# Tuning a nanobody against a minor tail protein

Target, a minor tail protein or one domain of it: MFHPKREVYYTIDAFDLNELVEGEFGFAWDFVAAEECSNDSAHVIHPDSSGLSEDDEIQYVPARTIIGELVKREILPSGKYLVEVCW

Starting nanobody (VHH): QVQLQESGGGLVQAGGSLRLSCAASGRTFSLYDMGWFRQAPGKEREFVAAISHSGRRTNYADSVKGRFTISRDNAKNTVYLQMNSLKPEDTAVYYCAAESIVRDPDSADYWGQGTQVTVSS

Structure prediction before any mutation:
């Protein structure tokens, strides 16, 4: 029997996400700065479908749009993300 | 799922060099931190080297620093271990391992079958 589709939470460390973004897009982006969050925090991110443009000031793009673009490019799996900031 | 296959092992004289490869298939390779471990007969498996998913961070066991170099080529889904100045104590089965930076409750590490490296004195 098929189960009803569950909402999936994936976990990624903010540091790994920062490096993934730089590796895939070629620009520096920092989760802590973009989301104005504190150490020892965890943030549920609902990726959106806005996409990146070449005109974006990338350091100001919110995490939902960054992760959304990674999902659109099939780099990350579709679902909701828990981004952990350790410190 | 990720499948890992090591290659490049063999017999080499002390002081020689050998390059191991680990080919990955399955999910997106760029989401994985990669590592090499080794196990000599009668000993526990030990860490050798690791490389982050972006390739920008590396870490080495003290016993191999300056002699071994880990690298990766994300376009070829392959991680490498360049082993120089080999010693008889480097003799072991070498395992490739992968750890996803994207985790869910069922996440697990992936391991290859291993490749034998034998260093003769």
């Amino acid at each position: 029997m098929f189960h009803p589709k569950r909402e999936v939470y994936y976990t990624i460390d903010a540091f790994d996400l920062n490096e993934l973004v730089e590796g895939e897009f070629g620009f520096a982006w920092d989760f802590v700065a973009a989301e104005e969050c504190s150490n020892d925090s965890a943030h549920v991110i609902h990726p959106d479908s806005s996409g990146l443009s070449e005109d974006d000031e990338i350091q100001y793009v919110p995490a939902r749009t960054i992760i959304g673009e990674l999902v659109k490019r099939e780099i990350l799996p579709s679902g909701k993300y828990l981004v952990e900031v350790c410190w | 799922q990720v499948q890992l296959q090591e290659s490049g092992g063999g017999l080499v004289q002390a002081g020689g060099s050998l390059r191991l490869s680990c080919a990955a298939s399955g999910r997106t390779f760029s989401l994985y931190d990669m590592g090499w471990f080794r196990q000599a007969p009668g000993k526990e498996r030990e860490f050798v080297a690791a490389i982050s998913h972006s390739g920008r961070r590396t870490n080495y066991a003290d016993s191999v620093k300056g002699r071994f170099t880990i690298s990766r080529d994300n376009a070829k889904n392959t991680v490498y271990l360049q082993m120089n100045s080999l010693k008889p104590e480097d003799t072991a089965v070498y395992y490739c391992a992968a750890e996803s930076i994207v985790r869910d409750p069922d996440s697990a590490d992936y391991w290859g079958q291993g490749t034998q490296v034998t260093v003769s004195s």

The site on the target combined a largely acidic helical face (F15, D16, E19, L20, E22), strand residues Y9 to D13 and Y81, and a loop carrying I75, L76 and P77. The nanobody's CDR2 lay against the helix, CDR3 reached toward the strands, and CDR1 sat by the helix and loop. Numbering is sequential along each chain, with no antibody scheme applied.

All structures and binding changes here were computed, and none was measured.

## 1. R103K

The R103K mutant was flagged as up in predicted affinity and became the current lead. In CDR3, lysine kept the backbone hydrogen bond and packing with target T11 but lost arginine's salt bridge to E84. Over in CDR2, binder S52 and S54 gained hydrogen bonds to target E19. The benefit may have come from that reseating, since the local contacts did not explain it.

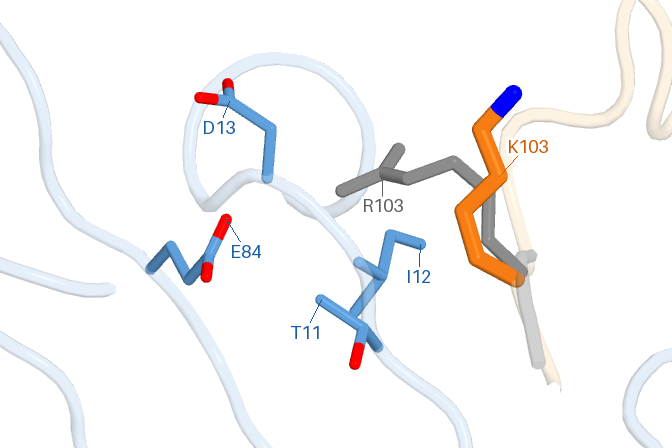
R103K beside target T11, I12, D13 and E84, with the old side chain gray, the new one orange and target residues blue. In every panel, a dashed line is a polar contact in that particular model; the text counts only contacts that most of the models share.

## 2. L31T+I101K+V102L

With L31T+I101K+V102L, affinity was expected to stay about level, so the lead was unchanged. In CDR3, L102 extended its packing from target Y10 to I12, L76, P77 and Y81. K101 formed a salt bridge with target D16 but gave up I12 and L20, while binder R57 lost its own bridge to D16. In CDR1, the shorter T31 only grazed target L20, I75 and L76, where leucine had packed. Gains and losses plausibly cancelled.

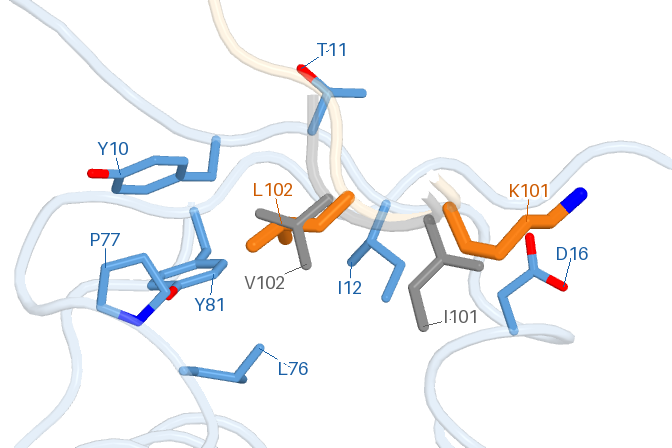
V102L and I101K with target Y10, I12, D16, L76, P77 and Y81.

## 3. H53F+R56K+D104N

H53F+R56K+D104N performed better than the current lead in the prediction, and all three changes were carried forward. In CDR2, F53 gave up histidine's hydrogen bonds to the target backbone but still packed on D16, E19 and L20. K56 traded a salt bridge with target E22 for packing on E19, and N104 in CDR3 stayed against target Y10. Phenylalanine may have suited the helix surface, and removing an aspartate may have helped near an acidic target, but neither effect was isolated.

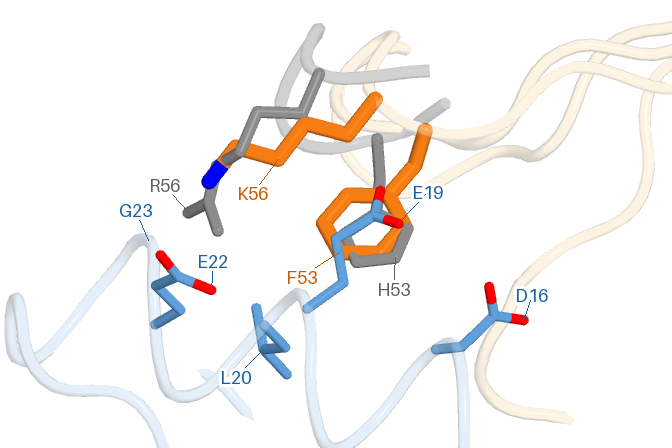
H53F and R56K with target D16, E19, L20 and E22.

## 4. F53I+K56R+R57Q

F53I+K56R+R57Q reduced predicted binding relative to the current lead. Binder R56 recovered the salt bridge to target E22, but I53 no longer packed on D16. Q57 kept its contact with target F15 and, being neutral, lost the bridges to D16 and E19. Those losses probably outweighed the gain at E22, though the changes could not be judged separately.

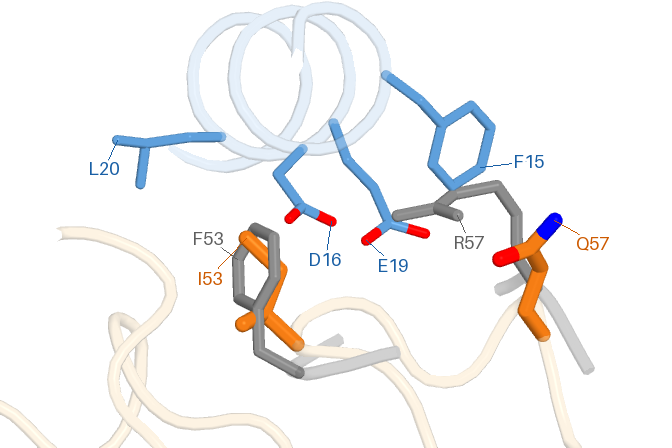
F53I and R57Q with target F15, D16, E19 and L20.

## 5. S54D

In the modelled complex, S54D bound less favorably than the current lead. Binder S54 had hydrogen-bonded to target E19, and aspartate put a negative charge beside that carboxylate instead. Binder S52 and R57 also lost their bonds to E19, although K56 gained a salt bridge to it. Repulsion likely disturbed the whole cluster around this glutamate.

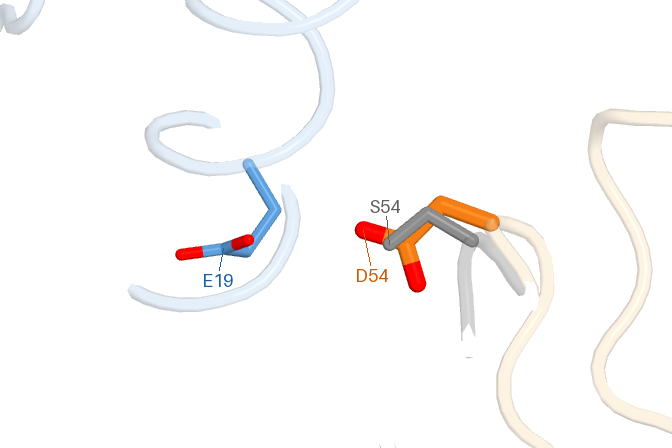
S54D next to target E19.

## 6. K103R

For K103R, the predicted affinity came back flat, and the lead kept its lysine. Either residue made the backbone hydrogen bond to target T11, and arginine did not regain the E84 bridge. In this background the choice between them seemed to matter little, which fits a contact made through the main chain.

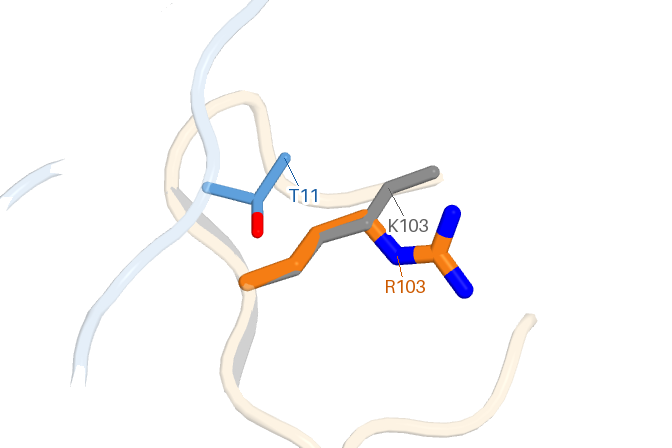
K103R next to target T11.

## 7. S52A+S54D+R57L

With S52A+S54D+R57L, affinity was predicted to fall sharply. No reliable bound arrangement emerged, so only the old contacts could be read. In the lead, both CDR2 serines hydrogen-bonded to target E19, and R57 formed salt bridges with D16 and E19. The mutant removed those side-chain partners and added a negative charge, which probably left the acidic helix poorly matched.

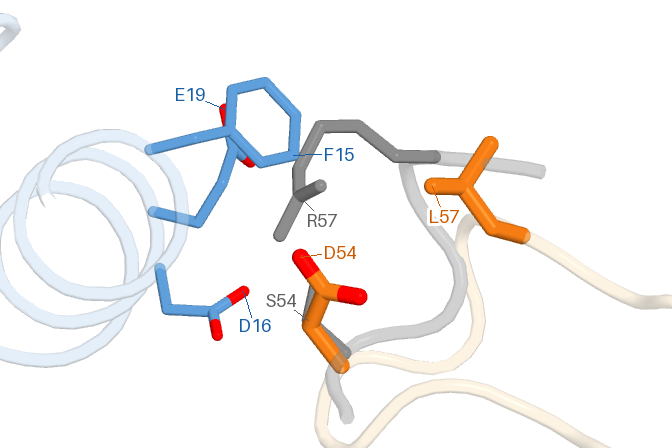
R57L and S54D with target F15, D16 and E19.

## 8. L31W+D33R+I101L

L31W+D33R+I101L fared far worse than the current lead in the prediction, and its placement on the target was uncertain. In the lead, binder L31 only brushed target L20 and I75, D33 sat near the like-charged D16, and I101 packed on D16. Arginine at 33 looked complementary in charge, but it and tryptophan both added bulk to CDR1. Crowding was one possibility, as was the altered shape at 101.

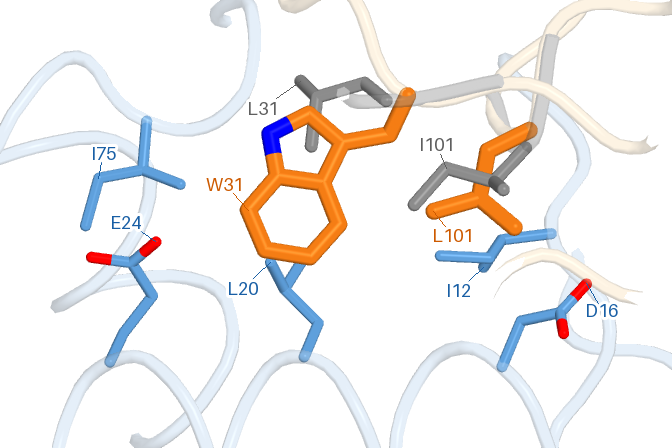
I101L and L31W with target I12, D16, L20, E24 and I75.

## 9. V102S

V102S weakened predicted binding. Binder V102 had packed between target Y10 and P77, whereas serine made only glancing contact with T11, L76, P77 and Y81. A small polar side chain probably left this hydrophobic patch underfilled, consistent with the broad packing leucine had made there.

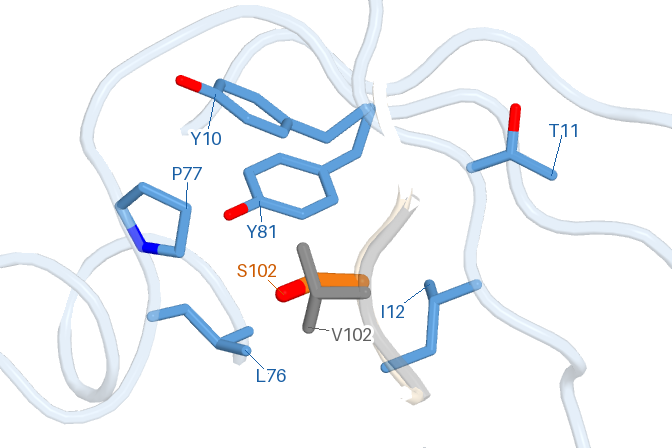
V102S with target Y10, T11, I12, L76, P77 and Y81.

## 10. S52R+F53L+R57W

In the model, S52R+F53L+R57W bound less favorably than the current lead. Binder R52 reached target F15 and formed a salt bridge with D16, but serine's hydrogen bond to E19 was gone. W57 kept F15 while losing arginine's bridges, and L53 no longer packed on D16. CDR1 picked up contacts with target L20, E24 and I75, apparently too little to compensate. Moving the positive charge to 52 seemed a poor trade in this combination, perhaps because E19 lost partners.

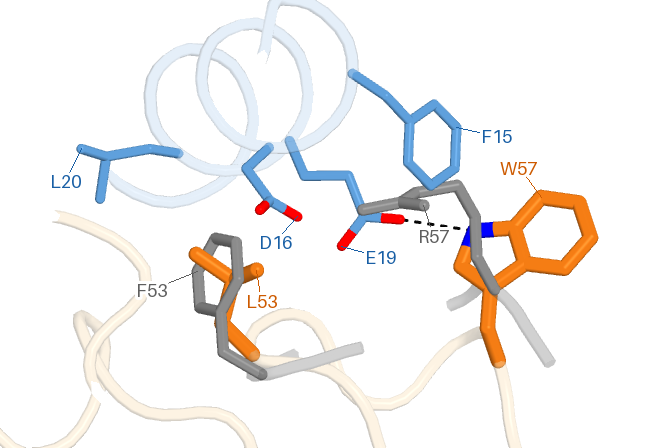
F53L and R57W with target F15, D16, E19 and L20.

## 11. I101D

I101D was flagged as far down in predicted affinity, with no dependable model of the complex. This single change replaced a hydrophobic CDR3 side chain that had packed on target D16 with another carboxylate. Repulsion on top of lost packing was the likely cause.

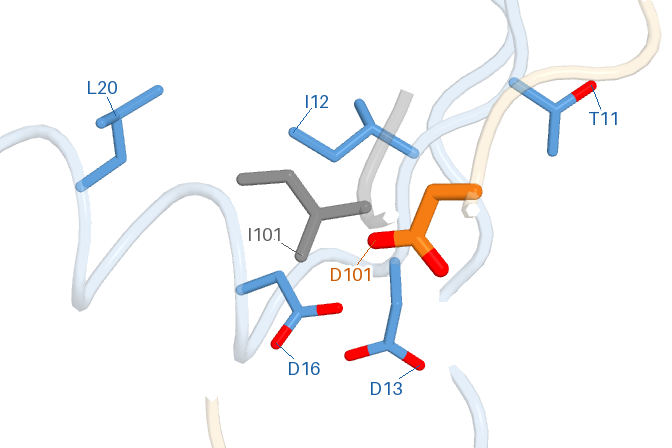
I101D laid onto the earlier design's pose, with target T11, I12, D13, D16 and L20.

## 12. D33L+G55W+I101L

With D33L+G55W+I101L, affinity was expected to drop steeply, and the model could not place the nanobody with confidence. Leucine at binder 33 removed a negative charge near target D16 but offered no hydrogen bond. G55 in CDR2 had sat just within reach of target E19, so tryptophan may have crowded the helix or strained the loop. I101L was present again, which kept the cause ambiguous.

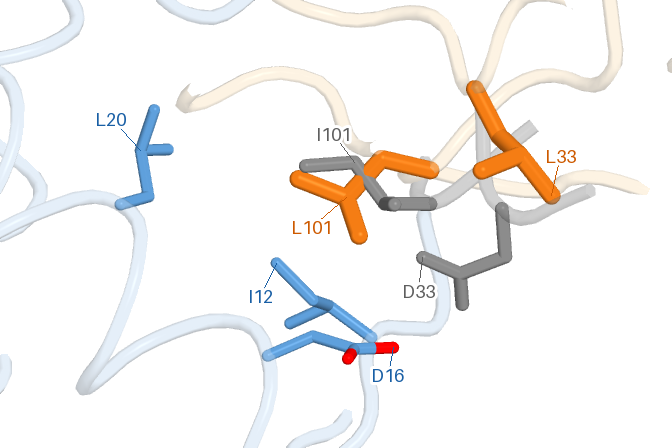
I101L and D33L with target I12, D16 and L20.

## 13. F53V+G55L+I101L

F53V+G55L+I101L did far worse than the current lead in the calculation, again without a trustworthy binding geometry. Valine shrank the binder side chain that had covered target D16, E19 and L20, while leucine added bulk at 55. Every mutant containing I101L had now lost its pose, but always alongside other substantial changes, so that substitution remained only a suspect.

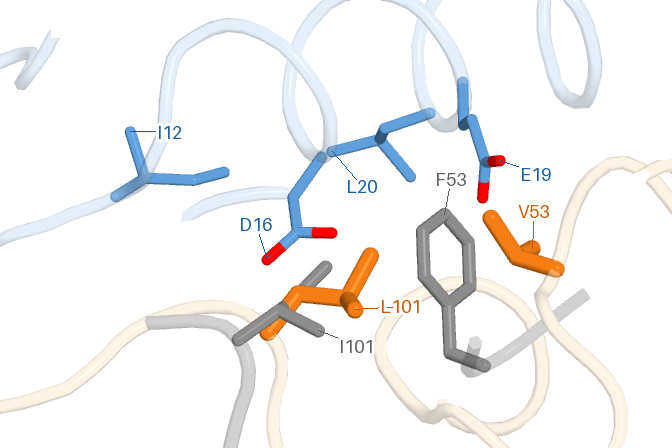
I101L and F53V with target I12, D16, E19 and L20.

## 14. I101F

I101F lowered predicted binding. The ring packed on target I12 and L20 as well as D16, and binder V102 gained contact with I12. These contacts did not account for the decline. The ring may have fitted less comfortably than isoleucine despite touching more of the target.

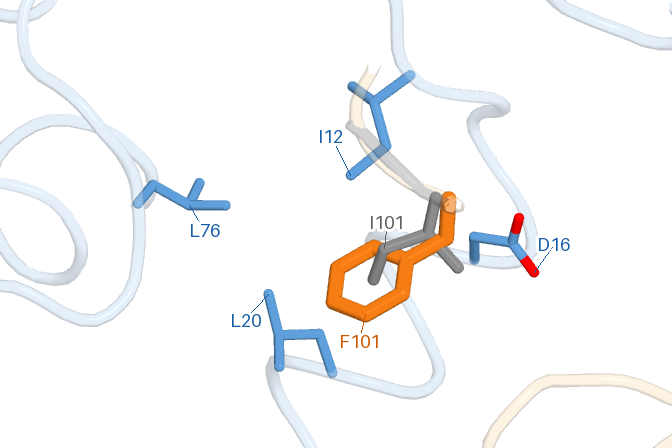
I101F with target I12, D16, L20 and L76.

## 15. N104F

In the modelled complex, N104F bound about as favorably as the current lead and was not kept. Phenylalanine held the contact with target Y10 and added V8, while binder K56 gained a salt bridge to E22. Aspartate, asparagine and phenylalanine had all packed on Y10, suggesting a tolerant position where extra hydrophobic surface bought little.

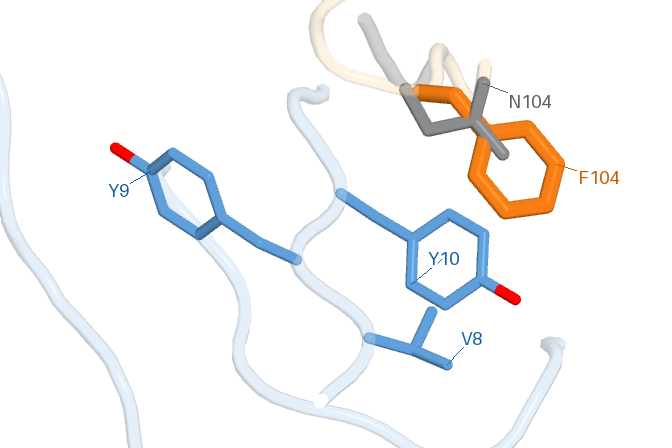
N104F with target V8, Y9 and Y10.

## 16. D33N

D33N was flagged as up in predicted affinity and became the current lead. Binder D33 had placed a negative charge close to target D16, and the similarly sized, neutral asparagine hydrogen-bonded to it instead. Binder K56 also gained a salt bridge to target E22. Turning a repulsion into a bond without adding bulk was the likely benefit.

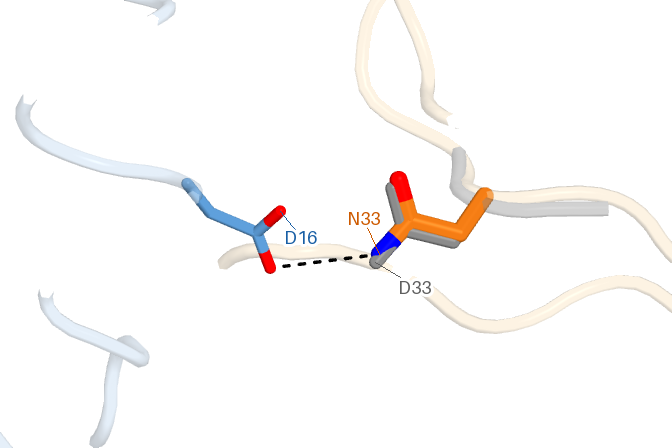
D33N next to target D16.

## The final design

The best design overall carried D33N+H53F+R56K+R103K+D104N. It was predicted to bind far better than the starting nanobody, with moderate confidence in the modelled interface.

Final sequence: QVQLQESGGGLVQAGGSLRLSCAASGRTFSLYNMGWFRQAPGKEREFVAAISFSGKRTNYADSVKGRFTISRDNAKNTVYLQMNSLKPEDTAVYYCAAESIVKNPDSADYWGQGTQVTVSS

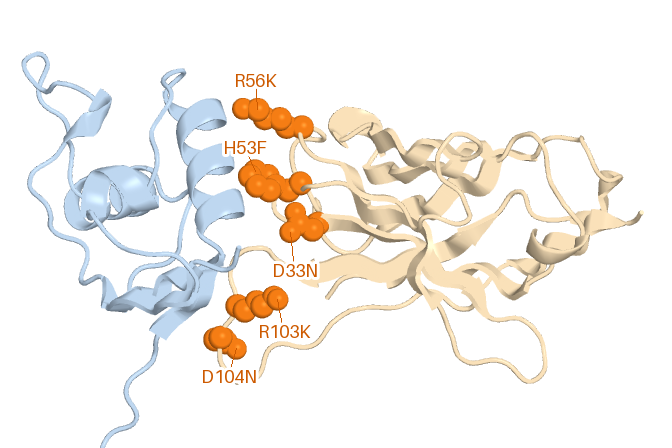
The whole final complex, with the target pale blue, the binder pale orange and side chains that differ from the start as orange spheres.

## What this target wants

The predictions favored hydrogen-bond donors and positive charge around target D16 and E19. On the binder, that meant a compact neutral amide at 33, small hydroxyl side chains at 52 and 54, and arginine at 57 to bridge both acids while packing on F15. F53 covered the helix toward L20 and K56 reached E22, though those choices were only tested in combinations.

In CDR3, the predictions favored isoleucine at 101, against target I12 and D16, and a hydrophobic residue at 102, between Y10 and P77. Position 103 bonded to T11 through its backbone and accepted lysine or arginine, while 104 accepted asparagine or phenylalanine beside Y10.

The clearest thing to avoid was negative charge facing the acidic helix, at binder 33, 54 or 101. Serine at 102 and phenylalanine at 101 also reduced predicted binding. Replacing R57, enlarging G55 or using leucine at 101 appeared only in combinations predicted to bind worse, so each deserved caution without being individually convicted.